Q: A tyrosine sits in a loop between helices of the target, a CopG family transcriptional regulator from Candidatus Acetothermia bacterium. How does the starting nanobody meet it?

The target sequence is: MIGKRKAVRIPSELWTAIRENLEAFGASSVEEYVEAVLREDLREKGLLPAYTPEEEREVERRLRDLGYLD

The starting nanobody is: QVQLQESGGGLVQAGGSLRLSCTVSGRITIRSLLGWFRQAAGKGREFVAAMLVAVDTTYHTDSVKGRFTISKDSAKNTMYLQMNSLKPEDTAVYYCAHLELSLFPSGPITIKNWGQGTQVTVSS

In silico complex, binder last:
Amino acid sequence: MIGKRKAVRIPSELWTAIRENLEAFGASSVEEYVEAVLREDLREKGLLPAYTPEEEREVERRLRDLGYLD
Amino acid sequence: QVQLQESGGGLVQAGGSLRLSCTVSGRITIRSLLGWFRQAAGKGREFVAAMLVAVDTTYHTDSVKGRFTISKDSAKNTMYLQMNSLKPEDTAVYYCAHLELSLFPSGPITIKNWGQGTQVTVSS
């Protein structure tokens, strides 16, 4: 899983548009943005599981950071 | 925009039970939470519980854990809050809310819409 990545090439204009807007998206890198968008698309289509247990715990942490949970 | 309508509030004695309903219309996505907030007289709105709709995972404040349960009926587009062992401190207007997670952990969680609220009064 961690050692298993495939490379793809994207047009420079797409890369630049993403790179220049990372702060507005809340993403830390072009790779993170691309992966998150693709993963969400596949999850909405039912082609990947919607959430992992770790992601569900992260939602709890986010709610706690907002002061919604103790 | 998701529309929300609460019902099921009322007057109940301490130790009693009520079930609130929230009918939901509009698009629910992978990033949607449906939640319950409450507002006691003279206080701000406080979070009670929410459901991560895509996987049915729920989150509850400590004060309601074990007493309140969120569930849904997807065929009826309705979320429920079952409230058991009610205390006078649970008296409040209860609001259904639609929250949306950002894609990234550092992004905000946004409240997209509220219902109009339903009054719950627990007498001692």
């Amino acid at each position: 899983m961690i050692g298993k990545r495939k490379a793809v090439r994207i047009p420079s204009e797409l890369w630049t548009a993403i790179r220049e807007n990372l702060e507005a998206f809340g993403a830390s890198s072009v790779e993170e943005y691309v992966e998150a968008v693709l993963r969400e698309d596949l999850r909405e289509k039912g082609l990947l599981p919607a959430y992992t247990p770790e992601e569900e715990r992260e939602v709890e942490r986010r709610l706690r950071d907002l002061g919604y949970l103790d | 925009q998701v529309q929300l309508q609460e019902s099921g509030g009322g007057l109940v004695q301490a130790g009693g039970s009520l079930r609130l309903s929230c009918t939901v219309s509009g698009r629910i996505t992978i990033r949607s939470l449906l939640g319950w907030f409450r507002q006691a007289a003279g206080k701000g709105r406080e979070f009670v519980a929410a459901m991560l709709v895509a996987v049915d995972t729920t989150y509850h404040t400590d004060s309601v854990k074990g007493r309140f349960t969120i569930s849904k009926d997807s065929a009826k587009n309705t979320m429920y809050l079952q409230m058991n062992s009610l205390k006078p401190e649970d008296t409040a207007v209860y609001y259904c809310a639609h929250l949306e997670l950002s894609l990234f952990p550092s992004g905000p969680i946004t409240i997209k819409n509220w219902g109009q609220g339903t009054q719950v009064t627990v007498s001692s």

A: Every structure and binding outcome here is a computational prediction, with no assay behind it. Numbering is sequential along each chain, not by an antibody scheme.

That tyrosine, target Y51, lies against the binder's CDR1 and CDR2 loops. CDR1 also forms salt bridges with target E40 and E44, while CDR3 reaches from target F25 to target L66. The binder's framework residues F37 and F47 rest on target Y68.

Q: Trial 1 changes the binder from L to I at position 52 and L to K at position 101. What happens?

A: Predicted binding is stronger, and this becomes the working design. In CDR2, I52 keeps the contact with target Y51 and adds target V59. In CDR3, K101 stays on target V59 but trades target R62 for Y51. Lysine's long hydrocarbon stem may suit that ring, though either mutation could account for the gain.

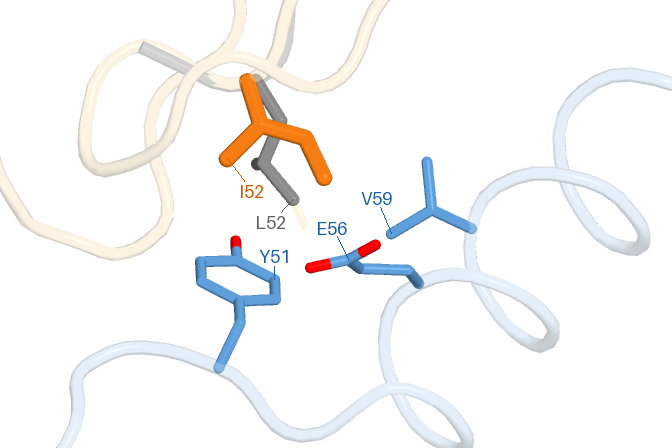
L to I at position 52 beside target Y51, E56 and V59, with the old side chain gray, the new one orange and the target's residues blue. Dashes in these pictures mark polar contacts in a single prediction; only those that persist from model to model count as bonds in the text.

Q: What about trial 2, L to Y at position 99 and P to R at position 105?

A: Computed binding goes down sharply, so neither CDR3 mutation is kept. Binder Y99 rests on target Y68, which leucine only grazes, and binder R105 retains the backbone hydrogen bond to target R62. Binder K101 loses target V59. These contacts hardly explain the drop; losing proline's rigidity may matter.

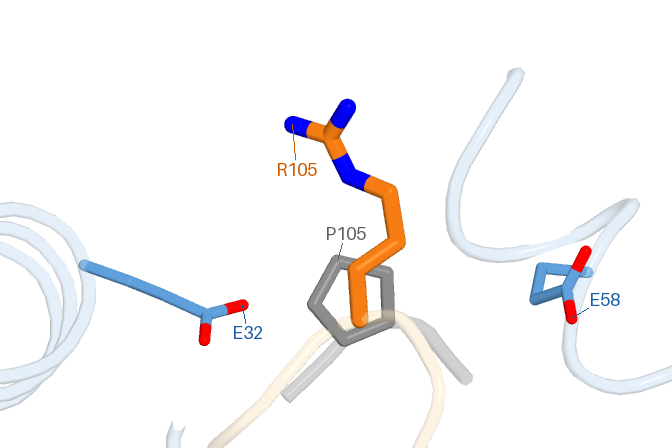
P to R at position 105, with target E32 and E58.

Q: Trial 3 makes A to G at position 54 and L to P at position 103. How does it fare?

A: It is a poorer predicted binder and is set aside. In CDR2, glycine lacks the methyl that meets target Y51. In CDR3, proline only brushes target A36 and E40, where leucine sits firmly. Both changes remove packing surface, a plausible cost.

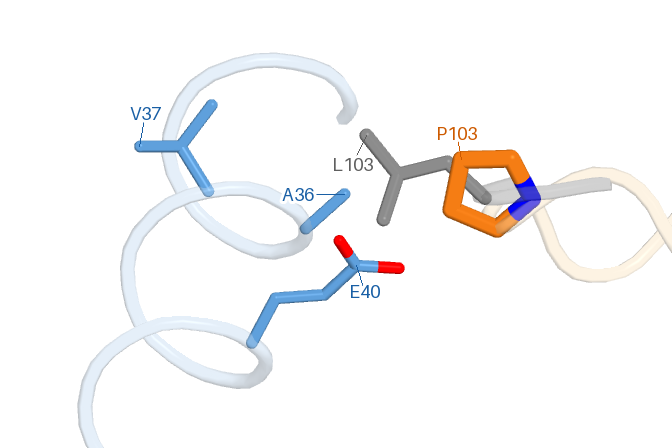
L to P at position 103, with target A36, V37 and E40.

Q: And trial 4, R to V at position 31 with Y to N at position 59?

A: Predicted binding is far weaker, and the variant cannot be placed reliably on the target. In the working design, CDR1's R31 forms a salt bridge with target E40, and CDR2's Y59 lies across target V59, E60, L63 and L69. Valine has no charge and asparagine no ring, so both interactions probably suffer.

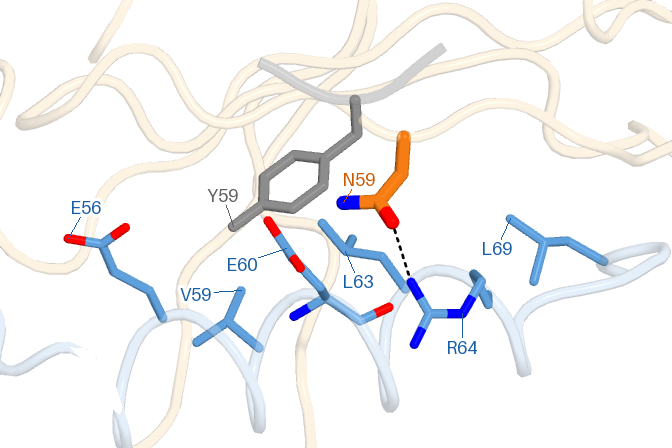
Y to N at position 59, with target E56, V59, E60, L63, R64 and L69.

Q: Trial 5 changes CDR1, with I to W at position 30 and R to K at position 31. What follows?

A: The modelled interaction gets weaker. Tryptophan keeps isoleucine's contacts with target R43 and E44 and adds packing against target E40 and Y51. Lysine preserves the salt bridge to target E40 but loses arginine's packing there. The larger ring may crowd its neighbour, or lysine may be an imperfect substitute.

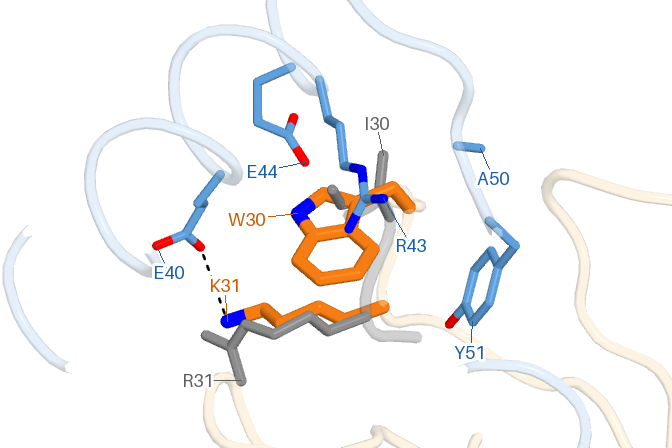
I to W at position 30 and R to K at position 31, with target E40, R43, E44 and Y51.

Q: What does trial 6 do, with L to K at position 103 and F to Q at position 104?

A: It is predicted to diminish binding. Binder F104 nestles among target F25, G26, A27, E32, Y33 and A36, whereas glutamine only skims the first two. Binder K103 grazes target E40 without forming a salt bridge. A flexible polar amide seems ill suited to a patch that accommodates a flat hydrophobic ring.

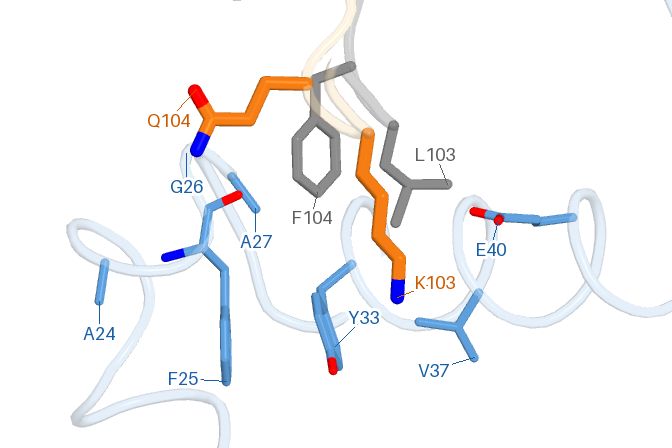
L to K at position 103 and F to Q at position 104, with target F25, G26, Y33 and E40.

Q: Trial 7 brings V to M at position 55 and S to Q at position 106. What is the result?

A: Computed binding goes down. In CDR2, methionine meets target Y51 as valine does, and in CDR3, glutamine stays as marginal to target R62 as serine. Binder A54 loses its contact with target Y51, but the contacts otherwise offer little explanation.

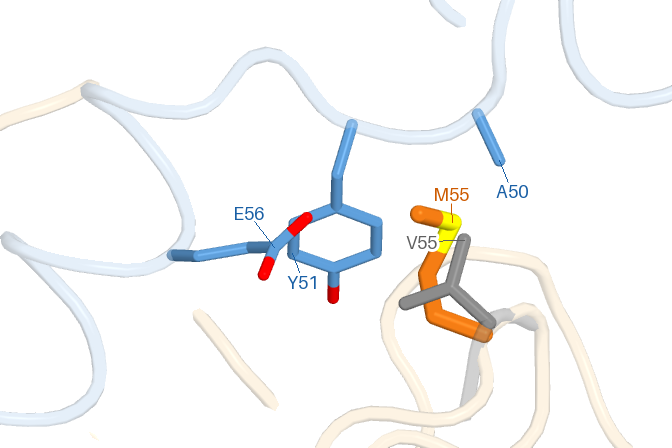
V to M at position 55, with target A50, Y51 and E56.

Q: How about trial 8, T to H at position 57 and Y to F at position 59?

A: Predicted binding is about the same, and the working design stays. In CDR2, histidine reproduces threonine's hydrogen bond and packing with target E56. Phenylalanine gives up tyrosine's hydrogen bond to the target E56 backbone but still covers target V59, E60, L63 and L69. This suggests that the ring matters more than its hydroxyl.

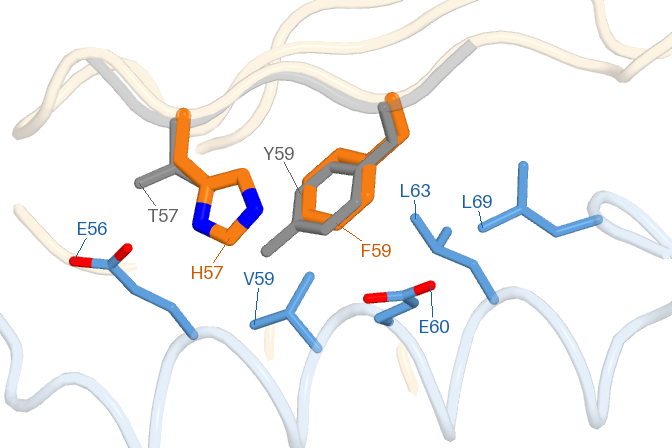
T to H at position 57 and Y to F at position 59, with target E56, V59, E60, L63 and L69.

Q: Trial 9 pairs I to P at position 30 with S to N at position 106. Where does that lead?

A: The modelled interaction gets weaker. Binder P30 still lies against target R43 and E44 but loses the backbone hydrogen bond to the latter, consistent with proline having no amide hydrogen. Binder N106 gains a backbone hydrogen bond to target E58, while binder P105 loses its own to target R62.

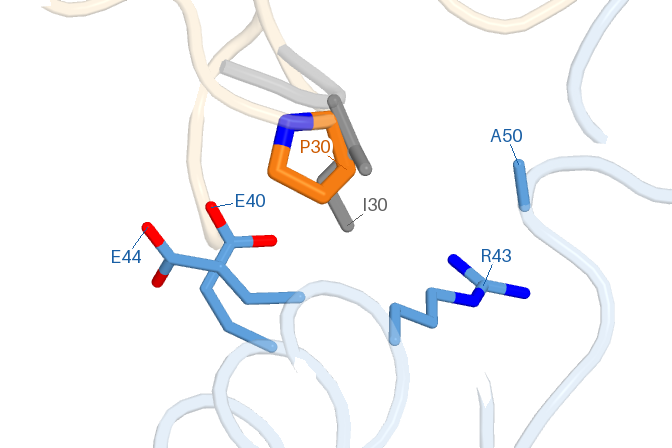
I to P at position 30, with target E40, R43, E44 and A50.

Q: What comes of trial 10, R to Y at position 31 and F to I at position 104?

A: This is a much poorer predicted binder. Tyrosine touches target E40 but cannot replace arginine's salt bridge. Isoleucine holds target A27, E32 and Y33 while losing target F25, G26 and A36, so hydrophobicity without the ring's reach may be insufficient.

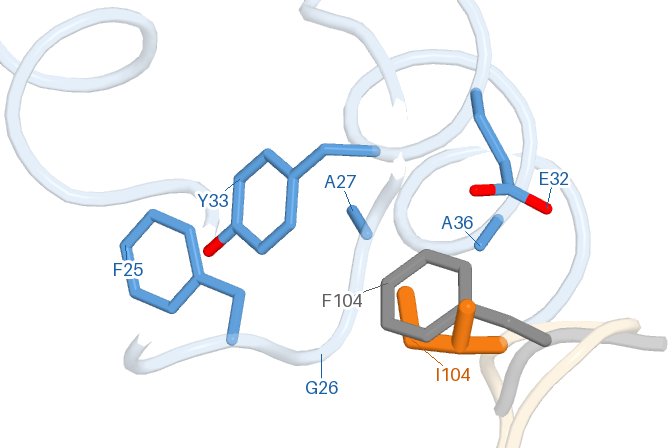
F to I at position 104, with target F25, G26, A27, E32, Y33 and A36.

Q: Trial 11 makes I to L at position 52 and V to S at position 55. What changes?

A: Predicted binding is weaker. The restored leucine contacts target Y51 and V59 just as isoleucine does, but serine makes only glancing contact with target Y51. Losing valine's nonpolar surface is the likelier cause, although binder P105 also loses its backbone hydrogen bond to target R62.

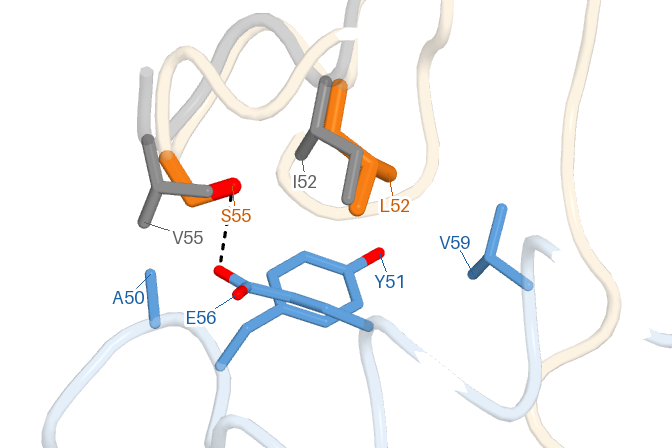
I to L at position 52 and V to S at position 55, with target A50, Y51, E56 and V59.

Q: And trial 12, R to K at position 31 with V to L at position 55?

A: The pair is predicted to diminish binding. Lysine keeps both packing and the salt bridge with target E40, and leucine reaches target E56 as well as Y51. However, binder A54, T57 and K101 lose packing against target Y51, E56 and V59, respectively. Extra bulk at position 55 may displace neighbours, which would also fit the methionine variant.

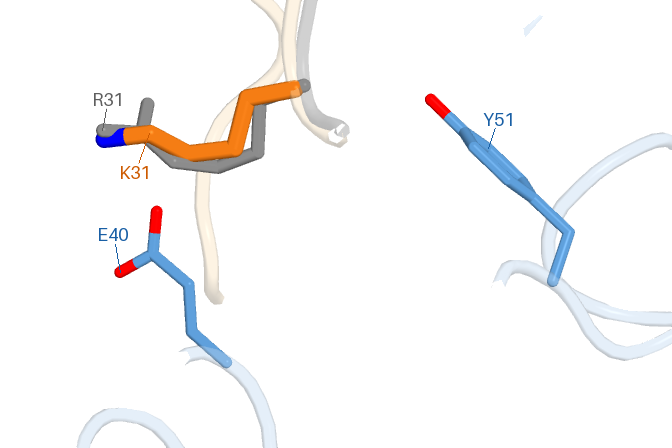
R to K at position 31, with target E40 and Y51.

Q: Trial 13 has Y to K at position 59 and P to A at position 105. How does it compare?

A: Computed binding goes down steeply. Binder K59 gains a salt bridge to target E60 but loses target V59 and L63 and the hydrogen bond to target E56. Binder A105 lacks proline's backbone hydrogen bond to target R62. A new charge pair apparently cannot repay those losses.

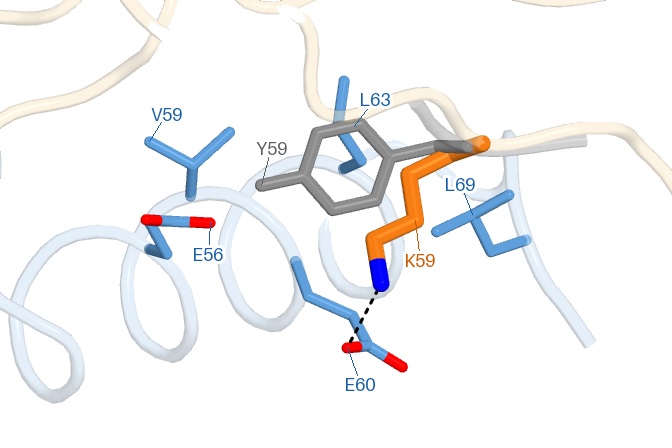
Y to K at position 59, with target E56, V59, E60, L63 and L69.

Q: What of trial 14, I to Y at position 52 and I to D at position 109?

A: The modelled interaction gets far weaker, with no trustworthy bound arrangement. In the working design, I52 sits against target Y51 and V59, and CDR3's I109 against target V59, R62 and L63. Tyrosine may be too large for the first space, while aspartate would bring charge to the nonpolar side chains of the second.

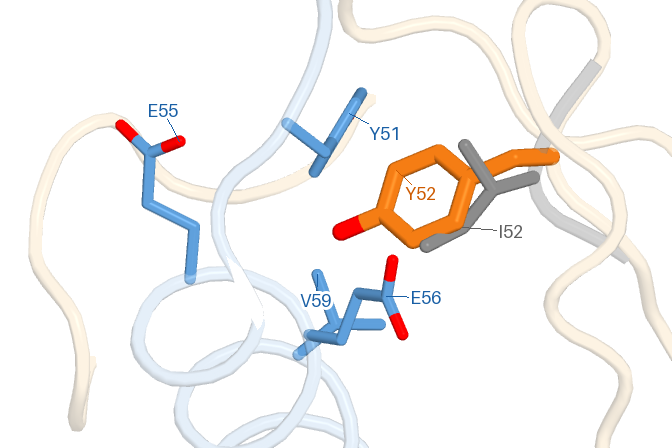
I to Y at position 52, laid onto the earlier design's pose, with target Y51, E55, E56 and V59.

Q: Trial 15 introduces T to S at position 29 and I to S at position 30. What is the effect?

A: The variant is a poorer predicted binder. CDR1 position 29 stays at the fringe of the interface. Binder S30 gains a hydrogen bond to target E40 but loses isoleucine's packing against target R43 and E44, and the backbone bond to the latter. Serine is probably too small to cover their hydrocarbon stems.

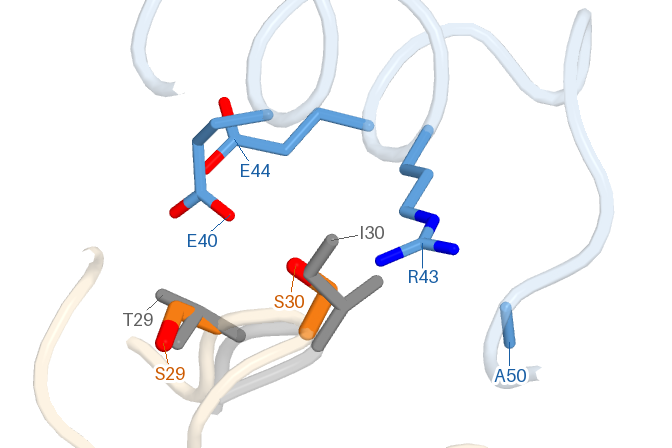
T to S at position 29 and I to S at position 30, with target E40, R43, E44 and A50.

Q: How does trial 16 turn out, with I to Y at position 52 and T to R at position 57?

A: Predicted binding is much weaker, and the complex is too uncertain to read new contacts from. Arginine might seem suited to target E56, threonine's hydrogen bond partner, but both mutations add bulk. Both variants with binder Y52 fare badly, which suggests crowding near target Y51 and V59, though neither isolates it.

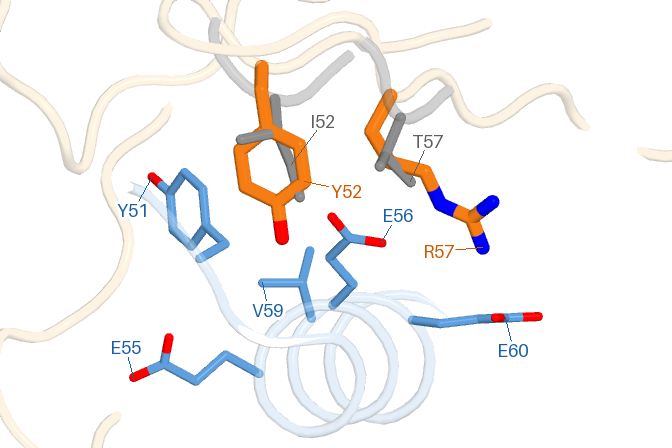
I to Y at position 52 and T to R at position 57, with target Y51, E55, E56, V59 and E60.

Q: Trial 17 makes L to R at position 103 and G to Q at position 107. What happens?

A: These CDR3 mutations are predicted to boost binding, and both enter the working design. Where leucine rests on target A36 and E40, arginine lies along target V37 and E40 and forms a salt bridge with the glutamate. Binder Q107 only brushes target G26 and R62. The contacts point to arginine as the source of the gain, but it is not tested alone.

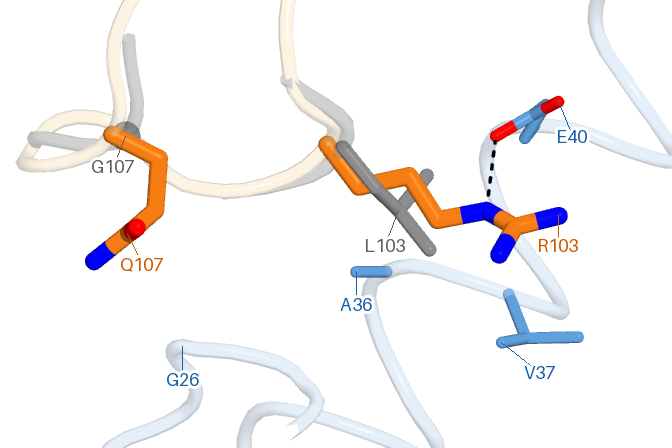
L to R at position 103 and G to Q at position 107, with target G26, A36, V37 and E40.

Q: Which design is best overall?

A: It is the design from trial 17: QVQLQESGGGLVQAGGSLRLSCTVSGRITIRSLLGWFRQAAGKGREFVAAMIVAVDTTYHTDSVKGRFTISKDSAKNTMYLQMNSLKPEDTAVYYCAHLEKSRFPSQPITIKNWGQGTQVTVSS

It carries I52 and K101 from trial 1, plus R103 and Q107. Its predicted binding is far stronger than the starting nanobody's, with moderate confidence in the modelled interface.

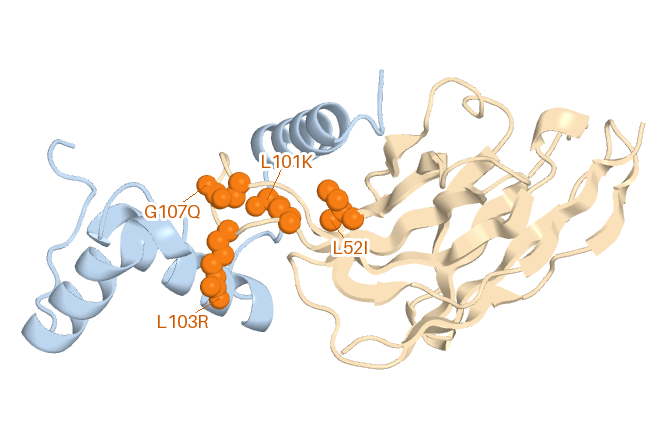
The whole final complex, with the target pale blue, the binder pale orange and the side chains that differ from the start as orange spheres.

Q: What does this target want from a binder?

A: The predictions favor aromatic rings at binder positions 104 and 59: phenylalanine for the patch around target F25 and Y33, and tyrosine or phenylalanine across target V59, L63 and L69. They also favor arginines at binder positions 31 and 103, both pairing with target E40.

Around these, the binder does best with moderately sized hydrophobic side chains: I30 on target R43 and E44, I52 and V55 on target Y51, and I109 near target L63. Binder K101 adds packing at target Y51, and threonine or histidine at position 57 supplies a hydrogen bond to target E56.

Because the mutations come in pairs, each preference is an inference. Still, the predictions argue against removing either ring, replacing binder R31 or P105, enlarging positions 52 or 55, or putting small polar residues at positions 30, 55 or 109.